Substitutions in a nanobody directed at a PepSY domain-containing protein

A tyrosine stands out on the surface considered here, the only aromatic residue in a site made largely of methionine-rich loops. It belongs to the target, a PepSY domain-containing protein from Acidobacteriota. The binder is a nanobody, which meets this site with its three variable loops (CDR1, CDR2 and CDR3) and part of its framework. All structures and effects on binding come from computer modelling of the interface, not from measurement.

Target sequence: MSFNKDTAAKKAMEDLATRLGVDEGGIETRSVDEKDFPDMSLGAPAEGEMSASMISSGWVIKLGADGKGYEYRADKYQLRLVDFEGTNHVVVS

Starting nanobody: EVQLVESGGGLVQPGGSLRLSCAASGFDFDDGFMSWVRQAPGKGLEWVAVIKLDDGPKDYVDSVKGRFTISRDNAKKSLYLQMNSLRAEDTAVYYCARNGPPMIPGDDDSFGVRGQGTLVTVSS

Structure prediction before any mutation:
């Protein structure tokens, strides 16, 4: 599977809705910005994970729900949730 | 269907060199990542090297930097690993994989689809 900006953002909304136990209609997209990340973990390594130091171009996806902000990071190949309840999560890879 | 076939393994003395090859079929060999991973006797899988197929950026696990070189030939749908200055600890079955890191050492599922492997033995 290969993400573009729109499909990555949609998957992030689906994931956040599931994690929070709410409908996707309760999730707002605050921004989706292009970014070059320093490594293949998009600067958000999961626990125990090894990554290559290859620059990865993708998107920072900021979502809102119930007054709180959430950050996802994606490239063409993966989606990560950043610092959710103290850890990073690989959502799709 | 995706098929990956590794070759080029063998017995070599410490300080020697080998070149591994991986013949790929069943997918477009012009996008995404390919990796070499290895499994030493009695140990779990370890990522070794990765290359981005379209424009060629590459990286290596620290223990092989400066000794191993990953490369590819997209026209031949082939992946290579040039291994120089081999050490006893490089002894392993080497696999090519249609994935790149991030990978979790010891978690075989995180390494994705691989071929049958080719044995490299570095010994006096």
């Amino acid at each position: 599977m290969s993400f573009n900006k729109d499909t990555a953002a949609k998957k992030a909304m689906e994931d956040l809705a599931t994690r929070l136990g709410v409908d996707e209609g309760g999730i707002e997209t605050r921004s989706v910005d292009e970014k070059d990340f320093p490594d293949m973990s998009l600067g958000a390594p999961a626990e125990g994970e090894m990554s290559a130091s290859m620059i990865s171009s993708g998107w920072v996806i900021k979502l809102g729900a119930d007054g709180k902000g959430y950050e996802y990071r994606a490239d063409k190949y993966q989606l990560r949730l950043v610092d959710f309840e103290g850890t990073n999560h690989v959502v799709v890879s | 269907e995706v098929q990956l076939v590794e070759s080029g393994g063998g017995l070599v003395q410490p300080g020697g060199s080998l070149r591994l090859s991986c013949a790929a079929s069943g997918f477009d060999f012009d996008d995404g990542f390919m990796s070499w991973v290895r499994q030493a006797p009695g140990k779990g899988l370890e990522w070794v090297a990765v290359i981005k197929l379209d424009d060629g950026p590459k990286d290596y696990v620290d223990s092989v930097k400066g000794r191993f070189t990953i490369s590819r030939d997209n026209a031949k749908k082939s992946l290579y690993l040039q291994m120089n200055s081999l050490r006893a600890e490089d002894t392993a079955v080497y696999y090519c994989a249609r994935n790149g890191p991030p990978m979790i050492p010891g978690d075989d599922d995180s390494f994705g689809v691989r071929g049958q492997g080719t044995l490299v033995t570095v010994s006096s």

Residues are numbered sequentially along each chain, not by an antibody convention. Each mutant carries one substitution and is compared with the parent, the highest-ranking design up to that point. The starting nanobody is the first parent.

1. Glycine 32 to alanine adds a methyl group in CDR1, where the glycine backbone forms a hydrogen bond to target Tyr77. The mutant ranks lower than the parent and is set aside. No reliable bound structure is obtained, but one possibility is that even a methyl group hinders the close approach of the loop to the tyrosine.

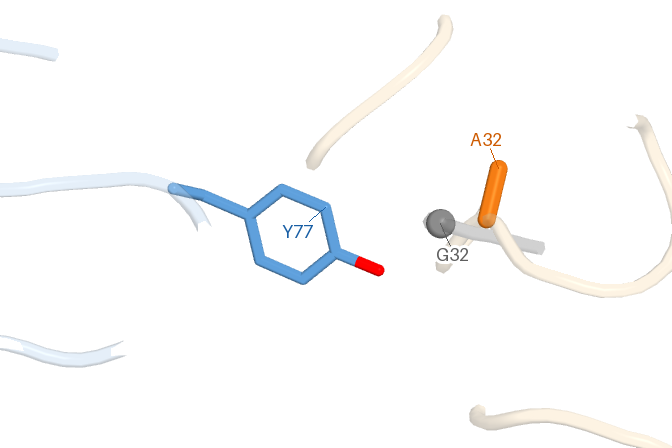
Glycine 32 to alanine near target Tyr77, with the old residue in gray, the new one in orange and the target in blue. Only one of the repeated predictions is pictured each time, with dashes for its possible hydrogen bonds; a bond that most other predictions lack is treated as absent in the text.

2. Glycine 32 to tryptophan puts a large aromatic ring on the same residue, whose backbone bonds to target Tyr77. Predicted binding is reduced, and the parent is kept. The mutant cannot be placed on the target with confidence. Aromatic rings often stack on one another, but this position may offer no room for stacking.

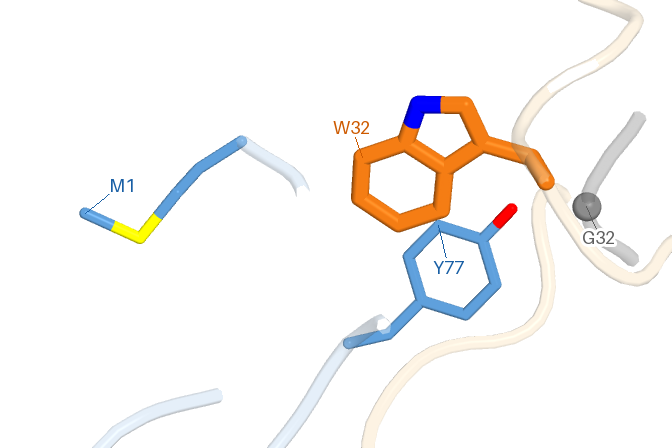
Glycine 32 to tryptophan, with target Met1 and Tyr77.

3. Glycine 32 to leucine introduces a branched aliphatic side chain beside the backbone hydrogen bond to target Tyr77. The substitution is predicted to be deleterious and is dropped. Its contacts are uncertain, but the failure of small, medium and large hydrophobic groups suggests that the absence of a side chain is what matters.

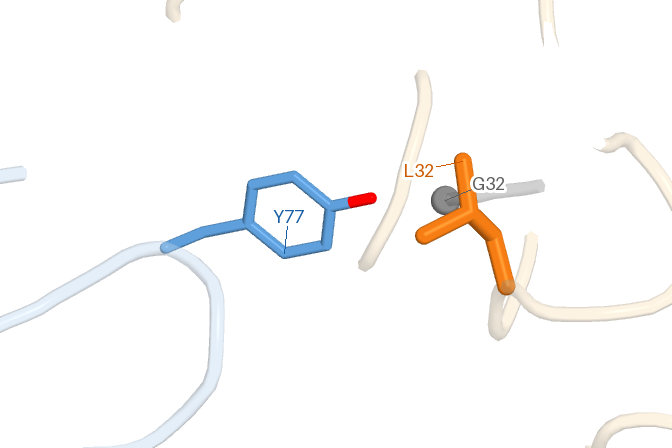
Glycine 32 to leucine, beside target Tyr77.

4. Phenylalanine 33 to glutamate replaces a CDR1 ring that lies against target Met40, Met54 and Tyr77. This mutant ranks lower, so the phenylalanine stays. The model finds no dependable arrangement for the complex. A carboxylate would probably have to shed water to sit among these largely nonpolar side chains, and it could not replace the packing surface of the ring.

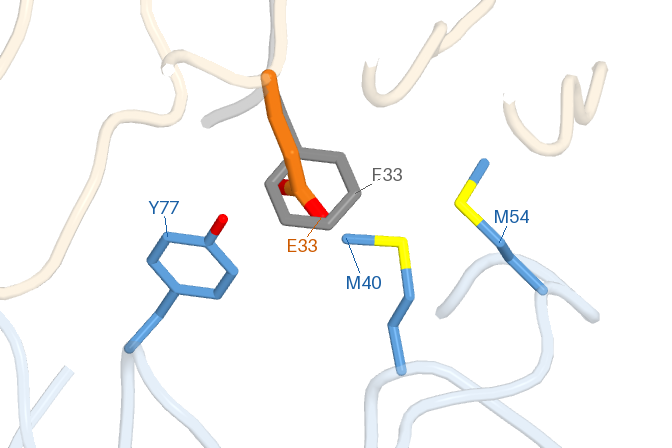
Phenylalanine 33 to glutamate, with the mutant laid onto the parent's pose near target Met40, Met54 and Tyr77.

5. Proline 105 to glycine removes a CDR3 ring that rests on target Met50. Predicted binding is reduced, and the proline is retained. How the mutant would sit on the target is unclear. Glycine offers less nonpolar surface and far more backbone freedom than proline, and either difference could account for the loss.

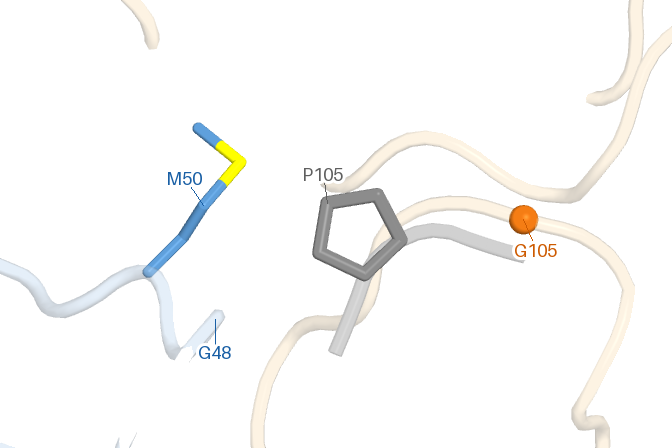
Proline 105 to glycine, superimposed on the parent's pose, with target Gly48 and Met50.

6. Glycine 32 to glutamate brings a negative charge to the CDR1 residue that bonds through its backbone to target Tyr77. The mutant ranks lower and is not carried forward. No trustworthy contacts can be read from it. Since a charged side chain fails as the nonpolar ones do, crowding or backbone geometry is a likelier cause than polarity.

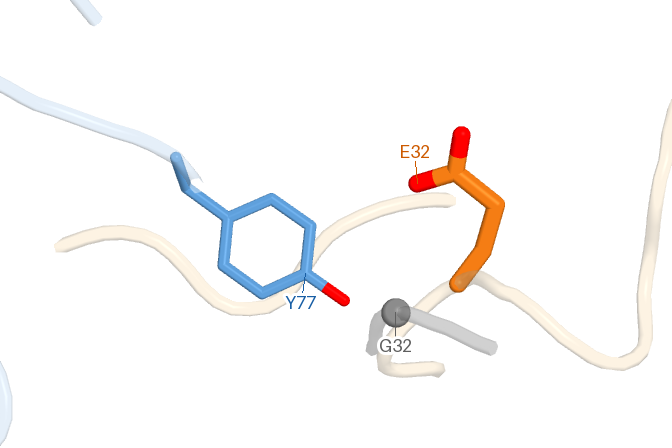
Glycine 32 to glutamate, next to target Tyr77.

7. Proline 101 to serine puts a small hydroxyl side chain in CDR3, where the proline touches target Met40, Ser51 and Ala52. The substitution is predicted to be about neutral, and the parent remains in place. Ser101 forms hydrogen bonds to target Arg80 and to the backbone of target Met40. These polar interactions plausibly make up for the lost packing without exceeding it.

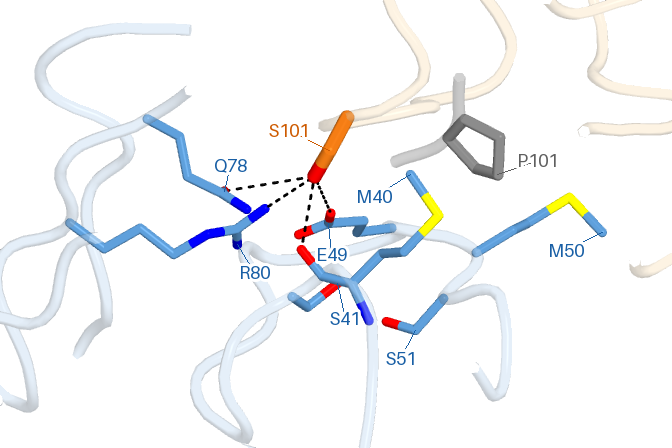
Proline 101 to serine, among target residues including Met40, Ser51 and Arg80.

8. Aspartate 54 to glutamate lengthens, by one methylene group, a CDR2 side chain that has no persistent contact with the target. Predicted binding is improved, and this mutant becomes the parent. Glu54 just grazes target Lys76 and Tyr77, while binder Lys52 gains a contact with the same tyrosine. The longer side chain may bring its negative charge nearer the target lysine, although such light contacts explain the gain only in part.

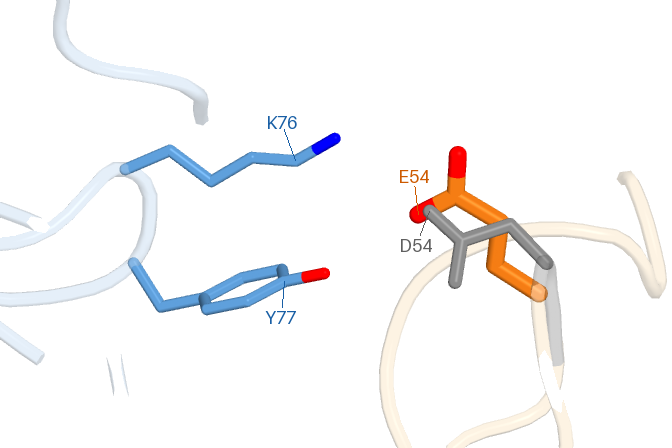
Aspartate 54 to glutamate, with target Lys76 and Tyr77.

9. Aspartate 59 to glutamine, made in the parent that now carries Glu54, alters a CDR2 residue that lies against target Ala52 and forms a hydrogen bond to the backbone of target Ser53. The mutant ranks lower and is discarded. Its bound geometry is unresolved. A bond to a backbone group demands a particular reach and direction, which the longer, uncharged glutamine may not supply.

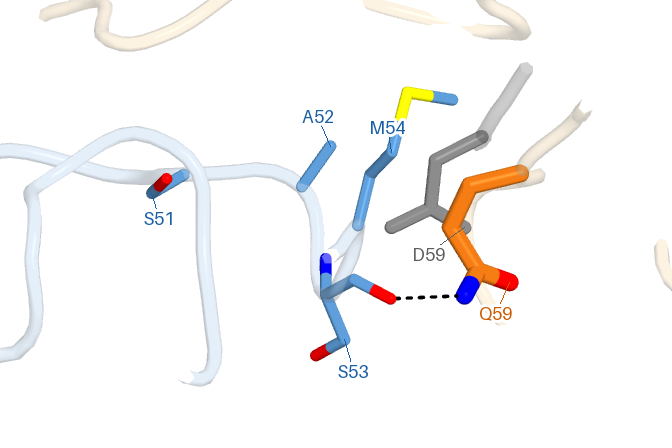
Aspartate 59 to glutamine, alongside target Ser51, Ala52, Ser53 and Met54.

10. Phenylalanine 33 to leucine puts an aliphatic group in place of the ring that contacts target Met40, Met54 and Tyr77. Predicted binding is greatly reduced, and the parent stands. No convincing complex emerges. Taken with the glutamate mutant, this suggests that hydrophobicity alone is insufficient and that the size and flat face of the ring matter. Methionine side chains commonly associate with aromatic rings.

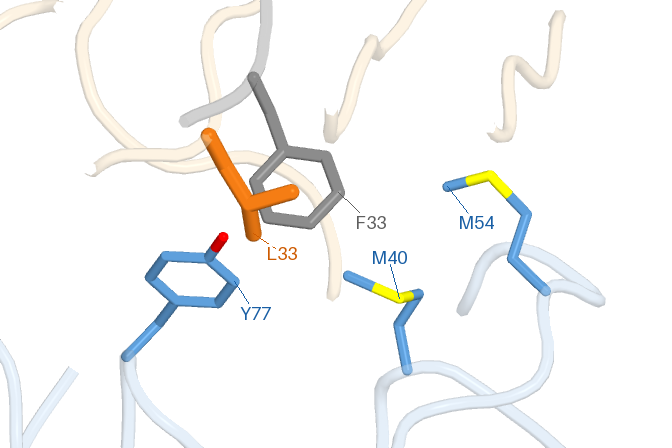
Phenylalanine 33 to leucine, with target Met40, Met54 and Tyr77.

11. Aspartate 31 to arginine reverses the charge of a CDR1 residue that forms a salt bridge with target Lys76 and a hydrogen bond to target Tyr77. The substitution is predicted to be strongly deleterious and is rejected. The mutant has no well-defined position on the target. The likely reason is electrostatic, since attraction to the lysine would give way to repulsion, and the added bulk may also contribute.

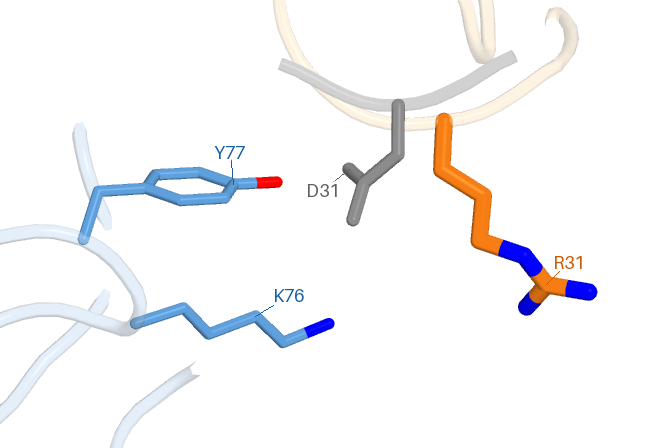
Aspartate 31 to arginine, near target Lys76 and Tyr77.

12. Glycine 32 to tyrosine adds a phenol ring at a position that, in the present parent, only brushes target Tyr77. This mutant ranks far lower, and glycine is kept. No new contacts can be assigned reliably. The glycine itself touches so little that its value probably lies in the space it leaves or the loop shape it permits, which would fit every replacement tried here.

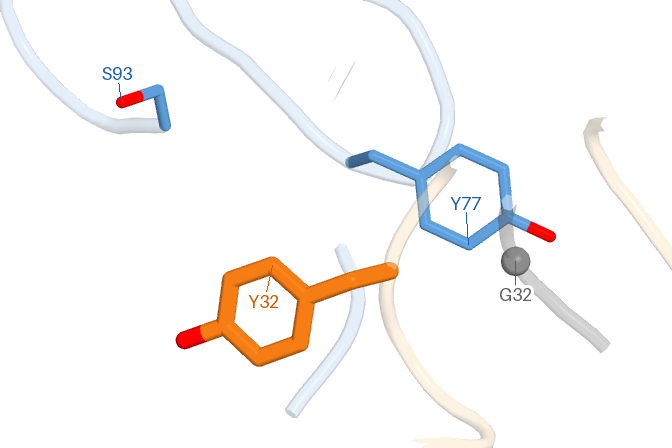
Glycine 32 to tyrosine, with target Tyr77 and Ser93.

13. Proline 57 to alanine exchanges a CDR2 ring that sits against target Met54 for a methyl group. Predicted binding is greatly improved, and the mutant, with both Glu54 and Ala57, becomes the parent. Ala57 keeps the methionine contact, and the differences appear in its neighbours. Binder Lys52 leaves target Tyr77, lies along target Met54 and forms a hydrogen bond to the backbone of target Ile55, while binder Glu54 gains a hydrogen bond to the tyrosine. Removing the backbone constraint of proline may let the whole loop settle into a better fit.

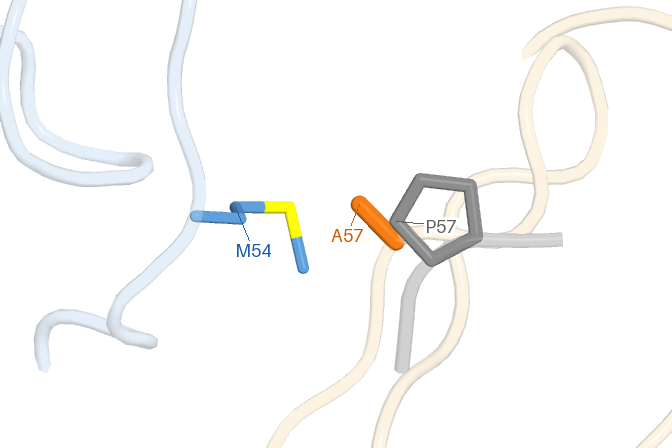
Proline 57 to alanine, beside target Met54.

14. Proline 101 to alanine makes the same exchange in CDR3. In this parent the proline contacts target Met40 and Gln78, and its backbone forms a hydrogen bond to target Ser93. The mutant ranks far lower and is set aside. Ala101 keeps the hydrogen bond but loses the packing, and a new contact between binder Trp47 and target Ala52 does not compensate. Alanine lacks the hydroxyl that may have offset the loss of the ring in the serine mutant, although that comparison involves a different parent.

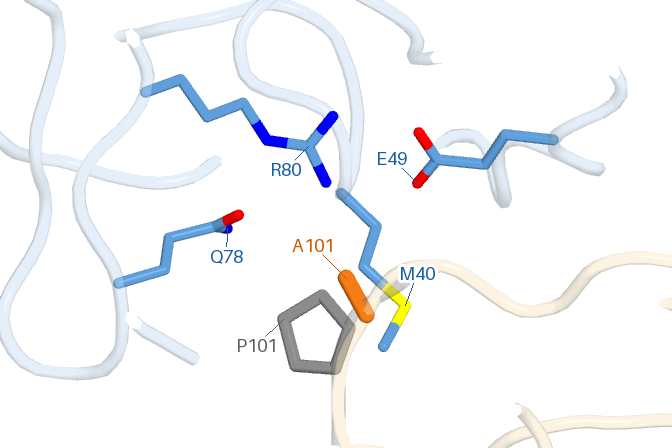
Proline 101 to alanine, with target Met40, Glu49, Gln78 and Arg80.

15. Lysine 52 to glutamate reverses the charge of the CDR2 residue that runs along target Met54 and bonds to the backbone of target Ile55. Predicted binding is sharply reduced, so the lysine stays. The modelled complex is too uncertain to interpret. A carboxylate cannot donate a hydrogen bond to a backbone carbonyl as lysine can, and it may also be repelled by the acidic residues of its own loop.

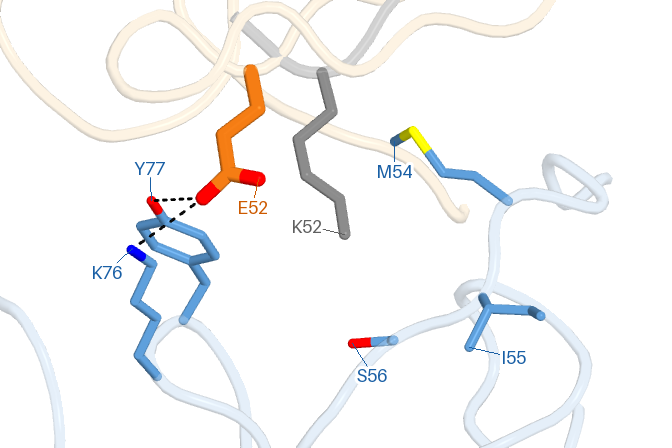
Lysine 52 to glutamate, with target Met54, Ile55, Ser56, Lys76 and Tyr77.

16. Proline 102 to valine replaces a CDR3 ring that, in this parent, touches target Glu49 and Val90. The substitution is predicted to be beneficial and joins Glu54 and Ala57 in a new parent. Val102 touches the same target residues. Binder Pro101 now rests against target Ser93 instead of forming a hydrogen bond to it and loses contact with target Met40, while binder Phe33 loses contact with target Met54. These shifts do not clearly explain the gain, which may come from a less constrained backbone.

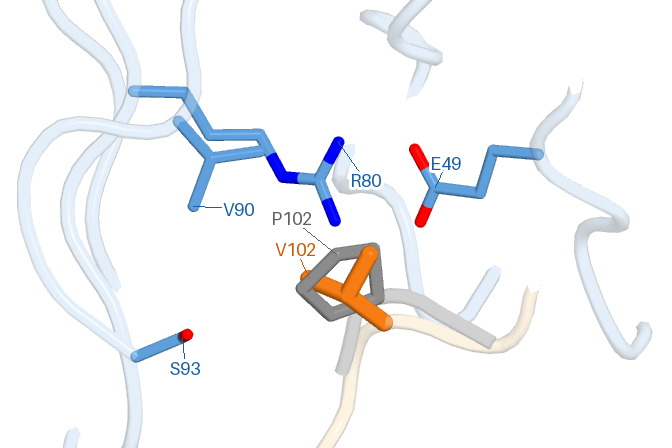
Proline 102 to valine, with target Glu49, Arg80, Val90 and Ser93.

17. Valine 102 to glutamine puts a longer, polar side chain where the valine meets target Glu49 and Val90. Predicted binding is essentially unchanged, and the parent keeps its valine. Gln102 lies against the same partners. That such different side chains rank alike suggests that the preceding gain owes more to removing proline than to any special fit of valine.

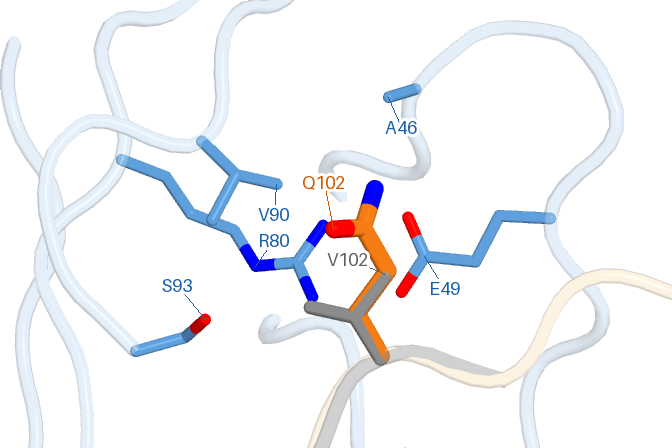
Valine 102 to glutamine, among target residues including Glu49, Arg80 and Val90.

The best design of the series is mutant 16, which ranks far higher than the starting nanobody and has a confidently predicted interface. It combines aspartate 54 to glutamate, proline 57 to alanine and proline 102 to valine.

Final nanobody: EVQLVESGGGLVQPGGSLRLSCAASGFDFDDGFMSWVRQAPGKGLEWVAVIKLEDGAKDYVDSVKGRFTISRDNAKKSLYLQMNSLRAEDTAVYYCARNGPVMIPGDDDSFGVRGQGTLVTVSS

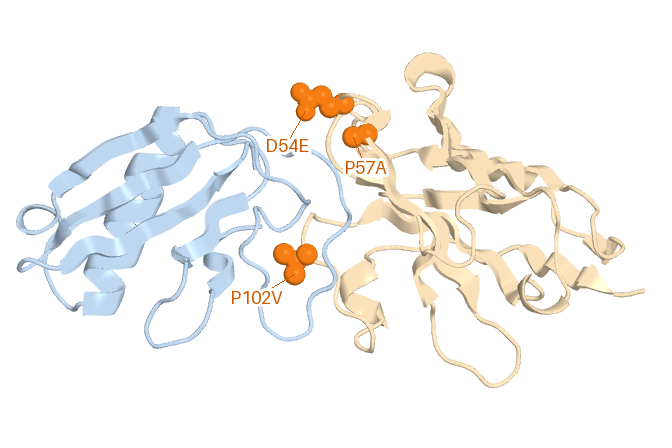
The whole final complex, with the target in pale blue, the binder in pale orange and the side chains that differ from the start as orange spheres.

Around target Lys76 and Tyr77, the predictions favor acidic side chains. Binder Asp31 and Glu54 each pair with the lysine and form a hydrogen bond to the tyrosine in the final model. Nearby, the preferred binder residues are glycine at 32 and phenylalanine at 33, whose ring lies against target Met40 and Tyr77. Along the target loop from Ala52 to Ile55, the predictions favor binder Lys52 and Asp59, which bond to the target backbone, and alanine at binder position 57.

In CDR3, the predictions favor proline at 101 and 105, while valine and glutamine serve about equally at 102. Serine at 101 is tolerated in the starting design. Target Met50 is held by binder Pro105, Trp47 and Met103, the last also pairing with it backbone to backbone, although no mutant tests positions 47 or 103.

The binder changes that the predictions disfavor are a side chain at 32, a charge reversal at 31 or 52, loss of the aromatic ring at 33, glutamine at 59, alanine at 101 and glycine at 105. Proline has to be judged position by position, since predicted binding is best with it retained at 101 and 105 but replaced at 57 and 102.